Engineer: A proline stands out at this site, in a loop just past a helix of the target, a DUF6455 domain-containing protein from Roseisalinus antarcticus.

The target sequence is MPHYWLTLAMSKRLGADLATAWDDGTLDAETWACTVTECRKCSRPGACRKWLARPQHDMTPPAYCRNAAFLLDLATRQPGGTVAA

The starting antibody Fv is VH: DVQLQESGPSLVKPSQTLSLTCSVTGDSVTNNAWSWIRKFPGNRLEYMGYVDSKGNTYYNPSLKSRISITRDTSKNQYYLDLNSVTTEDTATYYCANFSGEYWGQGTLVTVSA VL: DIVLTQSPATLSVTPGNSVSLSCRASQSVRHYFHWYQQKSHESPRLLIKAATLRVSGIPSRFSGSGSGTDFTLSINSVETEDFGMYFCQQVKNNNRTFGGGTKLEIK

The two are predicted to dock like this:
Amino acid sequence: MPHYWLTLAMSKRLGADLATAWDDGTLDAETWACTVTECRKCSRPGACRKWLARPQHDMTPPAYCRNAAFLLDLATRQPGGTVAA
Amino acid sequence: DVQLQESGPSLVKPSQTLSLTCSVTGDSVTNNAWSWIRKFPGNRLEYMGYVDSKGNTYYNPSLKSRISITRDTSKNQYYLDLNSVTTEDTATYYCANFSGEYWGQGTLVTVSA
Amino acid sequence: DIVLTQSPATLSVTPGNSVSLSCRASQSVRHYFHWYQQKSHESPRLLIKAATLRVSGIPSRFSGSGSGTDFTLSINSVETEDFGMYFCQQVKNNNRTFGGGTKLEIK
Repeated sequence: MPHYWLTLAMSKRLGADLATAWDDGTLDAETWACTVTECRKCSRPGACRKWLARPQHDMTPPAYCRNAAFLLDLATRQPGGTVAA
Repeated sequence: DVQLQESGPSLVKPSQTLSLTCSVTGDSVTNNAWSWIRKFPGNRLEYMGYVDSKGNTYYNPSLKSRISITRDTSKNQYYLDLNSVTTEDTATYYCANFSGEYWGQGTLVTVSA
Repeated sequence: DIVLTQSPATLSVTPGNSVSLSCRASQSVRHYFHWYQQKSHESPRLLIKAATLRVSGIPSRFSGSGSGTDFTLSINSVETEDFGMYFCQQVKNNNRTFGGGTKLEIK
């Protein structure tokens, strides 16, 4: 339903720890709102839901995901947040 | 703009402690995680460890009993201490932020009698 | 203990030609993977983060591909300033292991 759920699910799949990012100031309310807005601009929400429903065995984010670069960058910046399999 | 600079001795005797300082400008040492990396003769890089924004540390298991990474938030610096060095610890030592986007210039430390 | 194996150890290339550098991980690192360049007497320079994301300021002739265990750095139309060492790094676990490097040299 709301695009923020798709954004949250993608962040989990890509290994970005949003709580840590919020606590250390990397993610603030403006950045989060922009991130959700990018997801609302996406023309492929149905494909996104299907991709998120797949069993996890390939970590390549969908090419259409407007937030993939931001979330991957965030995940790779986070000590302890990069240990997800 | 973030800048890092290593400082410390270029020569250390075996069995002593190698101590290096990284001075950080353009960011607070409390806003990020910060790393030490070394490059041995022969172009082999080794990730030594990091200190995160909360002050928690990770150390490479190969160095665990010998390494300490600390920081001084008032000086905006972080430090490497490597105990009981041998000639095999001869390397160029780098400080870098955790993401690897910013590196110091590197400092060659030779361990020799 | 994730091992990264880079190949070839040395690549000789004439400027203007294209090359690909390979890095293979002993187990999946997903997209938790970086590429660095290091020229003589310089610090490492991050080129590609998260396997495919070119860092701001890096020329577009550099690109990264792959995920999981097999990764490639491609350089289209190599320029004289591109010669030097290239290292891969896994960042899936805290060991943050580097590969042994590939030397790119003039043919």

Analyst: That is target Pro79, with every chain numbered sequentially rather than by an antibody scheme. Heavy-chain residues surround it, while the light chain lies along the helix. All structures and binding outcomes here are computed, not measured.

Engineer: Is heavy-chain Tyr50→Gly with light-chain Arg30→Asn something I'd regret ordering?

Analyst: Not really; predicted binding is about unchanged. Gly50 gives up contact with target Pro79, and Asn30 loses arginine's hydrogen bonds to the target backbone. Heavy-chain Tyr58 now meets Pro79, perhaps compensating. The starting design remains the incumbent.

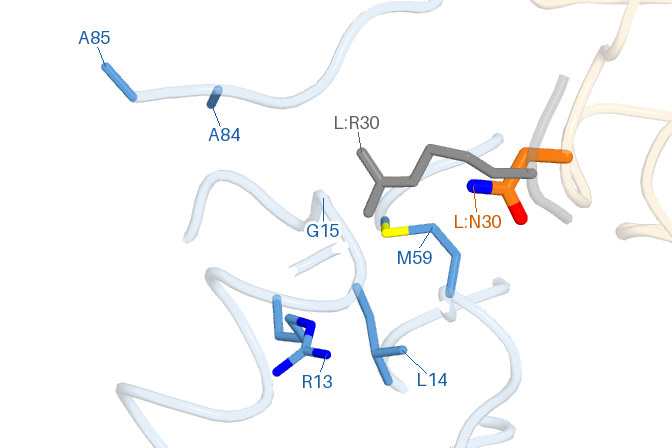
Light-chain Arg30→Asn near target Arg13, Met59 and Ala84, with the old side chain gray, the new orange and the target blue. In every panel, a dashed line is a polar contact in that particular model; the text counts only contacts that most of the models share.

Engineer: What's the outcome of heavy-chain Tyr50→Asp with light-chain Tyr32→Leu?

Analyst: A large predicted reduction. Tyr50 rests against target Pro79, and Tyr32 hydrogen-bonds to target Leu14's backbone and touches Thr82. With both rings gone, the mutant cannot be placed reliably, and neither swap can be singled out.

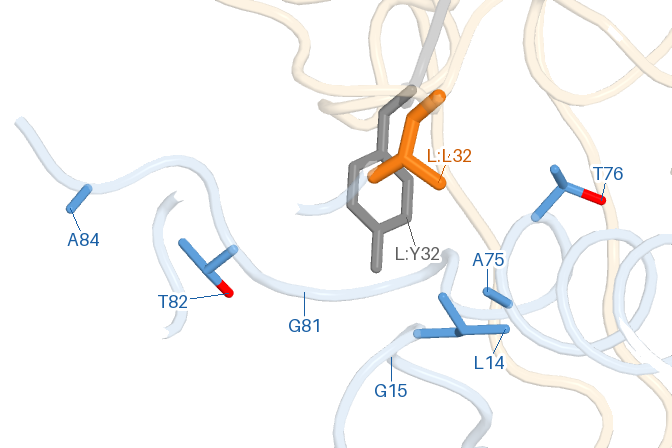
Light-chain Tyr32→Leu near target Leu14, Thr76 and Thr82.

Engineer: I'm thinking about heavy-chain Phe98→Tyr. Worth it?

Analyst: Not for binding; no change is expected. Either ring covers target Arg77, Gln78 and Pro79, so the hydroxyl seems merely tolerated.

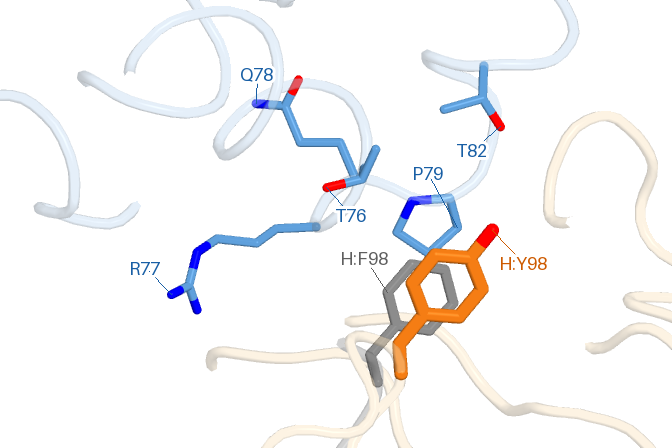
Heavy-chain Phe98→Tyr beside target Arg77, Gln78 and Pro79.

Engineer: I only have budget for improvements. Does light-chain Tyr32→Leu with Leu53→Met qualify?

Analyst: It doesn't; predicted binding goes down. Tyr32's hydrogen bond is forfeited, Leu53's fit against target Ala69 and Leu72 is altered, and no dependable arrangement emerges. Leu32 is common to both losing mutants, making it a suspect, though never tested alone.

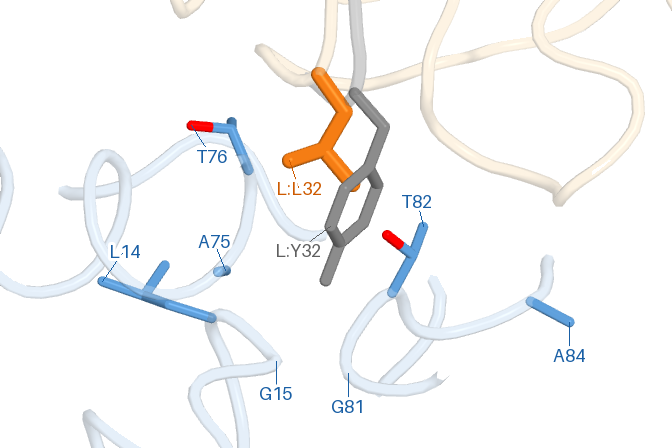
Light-chain Tyr32→Leu near target Leu14, Ala75 and Thr82.

Engineer: Would I regret light-chain Tyr32→Phe with Lys92→Gly?

Analyst: No, predicted binding improves, and this becomes the incumbent. Without a hydroxyl, the ring trades its bond to target Leu14 for contact with Ala75 and Thr76, whose methyl groups plausibly suit it. Lys92 only grazes the target, whereas Gly92 makes a backbone hydrogen bond with target Thr82. Either swap could be responsible.

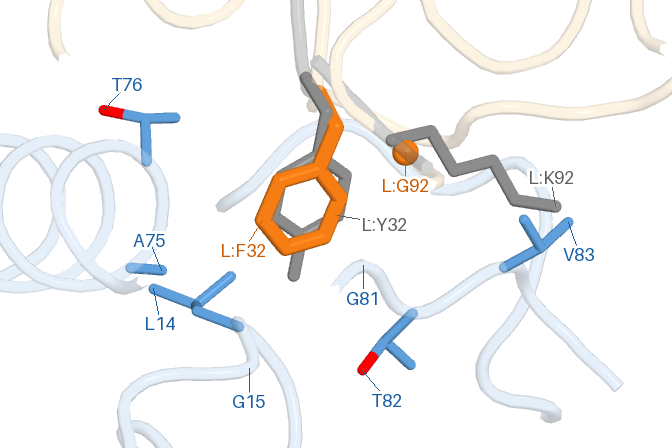
Light-chain Tyr32→Phe and Lys92→Gly near target Ala75, Thr76 and Thr82.

Engineer: What comes of heavy-chain Glu101→Asp with light-chain Phe32→Tyr?

Analyst: A predicted reduction. Glu101 forms a salt bridge with target Arg77; aspartate, one carbon shorter, loses it. Tyr32 keeps target Ala75 and Thr76 and adds Val83. The missing bridge is a plausible cause, but the hydroxyl could contribute.

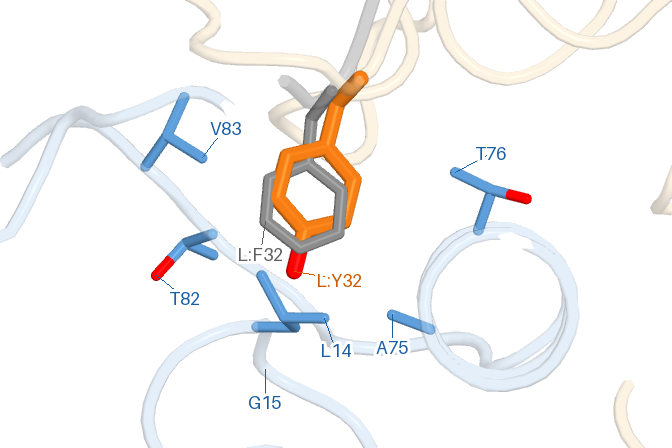
Light-chain Phe32→Tyr beside target Ala75, Thr76 and Val83.

Engineer: Is light-chain Asn94→Gly worth it?

Analyst: Not for binding; it is expected to stay level. Asn94's hydrogen bond to target Gly80's backbone disappears, while light-chain Phe32 picks up target Val83. That bond looks dispensable.

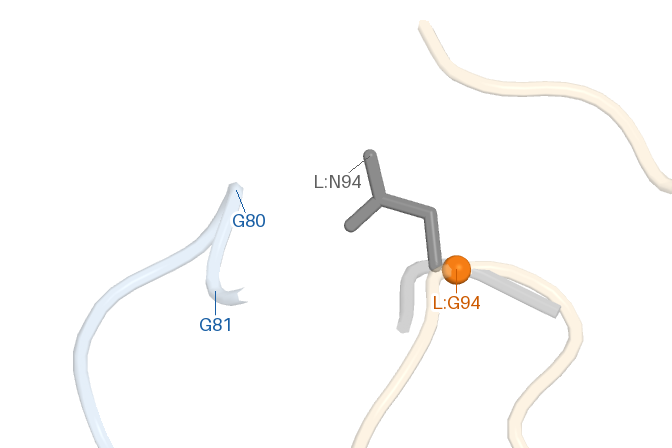
Light-chain Asn94→Gly near target Gly80 and Gly81.

Engineer: Does heavy-chain Glu101→Val with light-chain Asn94→Ser earn a place in the budget?

Analyst: It doesn't; predicted binding falls. Uncharged valine cannot pair with target Arg77, and serine drops the bond to target Gly80. Since Gly94 loses that bond harmlessly, the salt bridge is the likelier cost, even though Glu101 sits near the similarly charged target Asp73.

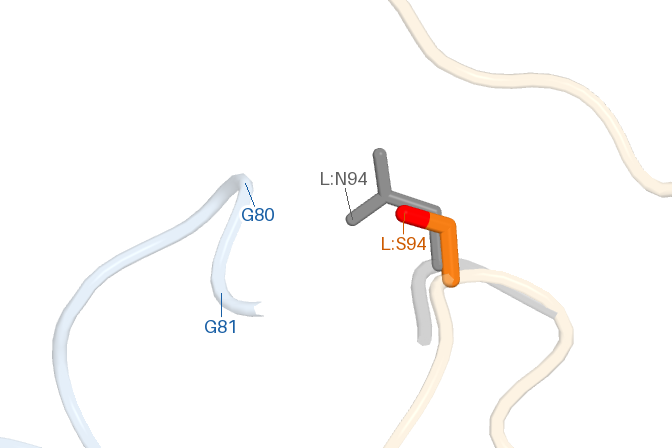
Light-chain Asn94→Ser near target Gly80 and Gly81.

Engineer: Is light-chain Phe32→Arg an order I'd regret?

Analyst: Probably; modelled binding gets worse. Arginine leaves target Ala75 and Thr76 for Gly81. This lone swap suggests that the patch prefers a nonpolar ring to a flexible, charged side chain.

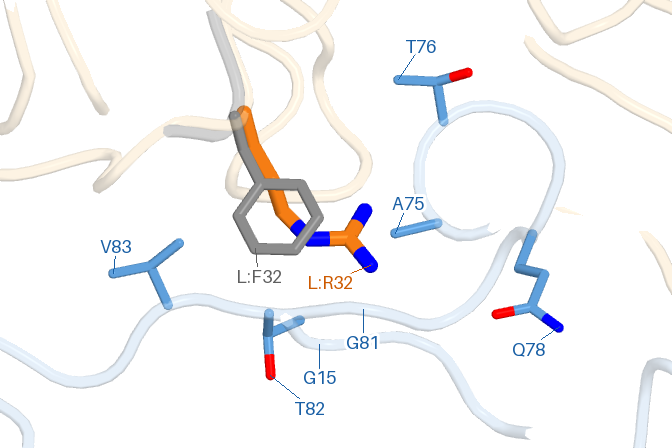
Light-chain Phe32→Arg near target Ala75, Thr76 and Gly81.

Engineer: What's the outcome of heavy-chain Asp52→Glu with light-chain Leu53→Pro?

Analyst: A steep predicted drop. In the incumbent, Asp52 touches target Pro79 and Leu53 touches target Ala69; the mutant has no trustworthy placement. Longer glutamate might crowd the loop, or proline might distort CDR-L2.

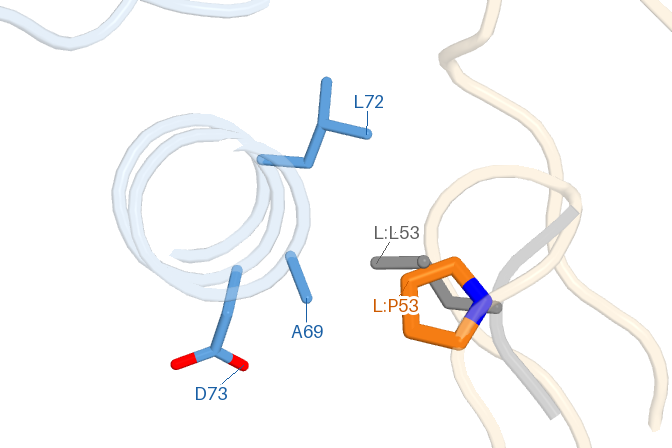
Light-chain Leu53→Pro near target Ala69, Leu72 and Asp73.

Engineer: I'm considering heavy-chain Asn56→Thr with light-chain Gly92→Tyr. Worthwhile?

Analyst: Not for binding; no real change is expected. Neither residue at heavy-chain 56 engages the target consistently. Tyr92 loses glycine's backbone bond and just brushes target Thr82 and Val83. Glycine thus seems optional, hinting that light-chain Phe32 matters more in the earlier gain.

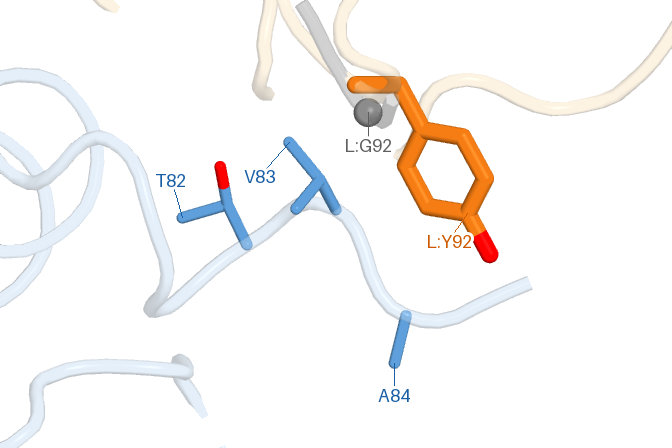
Light-chain Gly92→Tyr near target Thr82, Val83 and Ala84.

Engineer: Does heavy-chain Asp52→Ser with Phe98→Trp qualify for funding?

Analyst: It doesn't; predicted binding falls sharply. Both original residues touch target Pro79, and the mutant's position becomes uncertain. Tryptophan may be too bulky where phenylalanine and tyrosine fit, or Asp52 may be needed; the pair cannot tell us which.

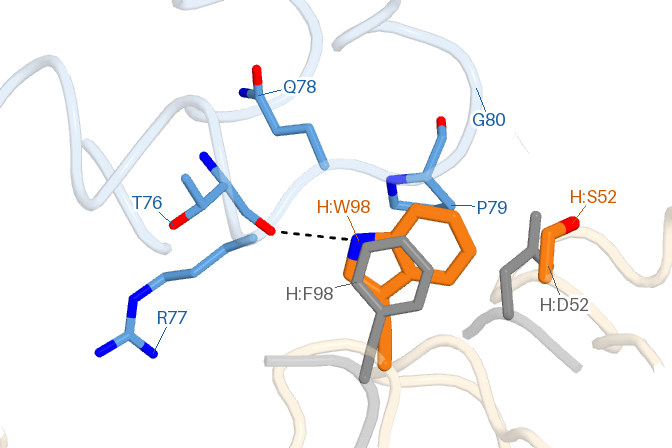
Heavy-chain Phe98→Trp and Asp52→Ser around target Arg77, Gln78 and Pro79.

Engineer: Would I regret light-chain Ser28→Gly?

Analyst: Not really; computed binding holds steady. Serine skims target Val83 and Ala84, and glycine skims target Asp58, so little seems at stake.

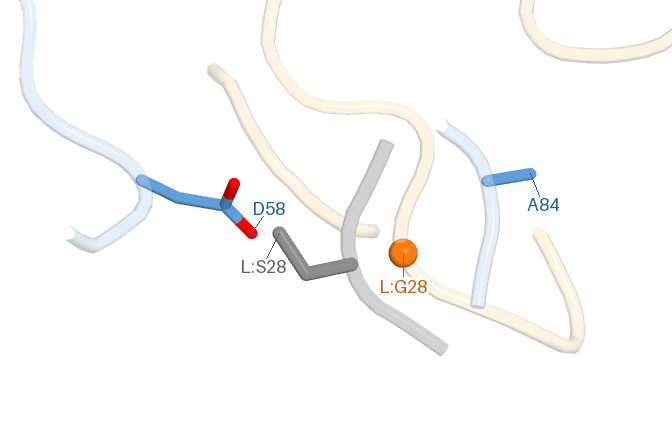
Light-chain Ser28→Gly near target Asp58 and Ala84.

Engineer: What results from heavy-chain Phe98→Tyr with Ser99→Gln?

Analyst: A predicted improvement, and a new incumbent. Tyr98 keeps the ring's contacts. Where Ser99 hardly reaches target Arg77, the longer glutamine lies against it and hydrogen-bonds to its backbone. Heavy-chain Glu101 also no longer sits close to target Asp73. Tyr98 alone is neutral in the starting design, so Gln99 probably drives the gain.

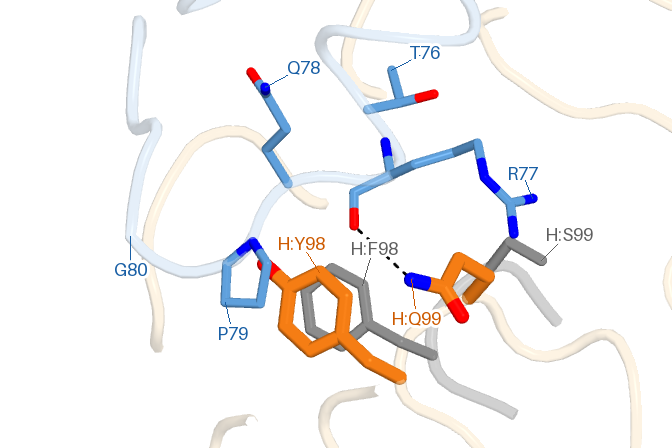
Heavy-chain Phe98→Tyr and Ser99→Gln beside target Thr76, Arg77 and Pro79.

Engineer: How about heavy-chain Asn32→Lys? Worth it?

Analyst: Probably, yes. A gain is predicted, making this the incumbent. Neither residue holds a lasting target contact, so the contacts offer no direct explanation. Elsewhere, heavy-chain Gln99 exchanges its Arg77 backbone bond for hydrogen bonds to target Asp73 and Thr76, while light-chain Ser28 and Arg30 lose bonds to target Asp58 and Arg13. The effect may be indirect.

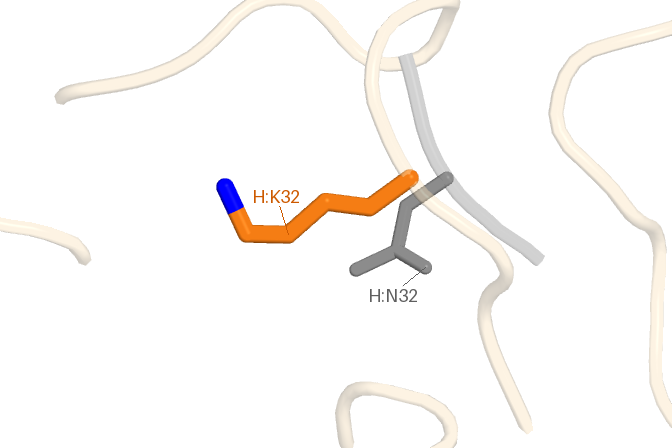
Heavy-chain Asn32→Lys, with no target residue near enough to draw.

Engineer: Which design comes out best?

Analyst: That last mutant, carrying heavy-chain Asn32→Lys, Phe98→Tyr and Ser99→Gln with light-chain Tyr32→Phe and Lys92→Gly. Its predicted binding is far better than the start's, with moderate confidence in the modelled interface.

Its sequence is VH: DVQLQESGPSLVKPSQTLSLTCSVTGDSVTNKAWSWIRKFPGNRLEYMGYVDSKGNTYYNPSLKSRISITRDTSKNQYYLDLNSVTTEDTATYYCANYQGEYWGQGTLVTVSA VL: DIVLTQSPATLSVTPGNSVSLSCRASQSVRHFFHWYQQKSHESPRLLIKAATLRVSGIPSRFSGSGSGTDFTLSINSVETEDFGMYFCQQVGNNNRTFGGGTKLEIK

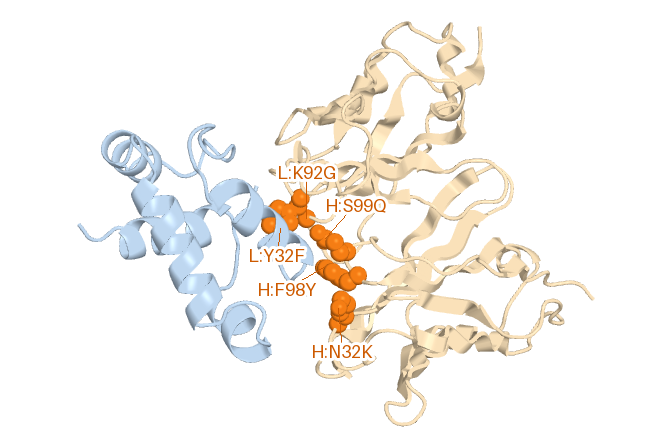
The final complex, with the target pale blue, the binder pale orange and side chains that differ from the start as orange spheres.

Engineer: So what does this target want?

Analyst: The predictions favor gripping the end of the helix and the loop after it. On the heavy chain, that means phenylalanine or tyrosine at 98 across target Arg77 to Pro79, glutamine at 99 for hydrogen bonds, and glutamate at 101, long enough to pair with Arg77. Heavy-chain Lys32 is favored for unclear reasons.

On the light chain, they favor nonpolar Phe32 against target Ala75, Thr76 and Val83. Light-chain Leu53 against target Ala69 and heavy-chain Asp52 beside Pro79 are prudent to keep, though only changed in pairs. Light-chain Lys49's salt bridge to target Asp73 is present but untested, while light-chain 28, 92 and 94 look permissive.

Avoid arginine at light-chain 32. On the weaker evidence of paired swaps, also avoid leucine there, proline at light-chain 53, tryptophan at heavy-chain 98, and shortening or neutralizing heavy-chain Glu101.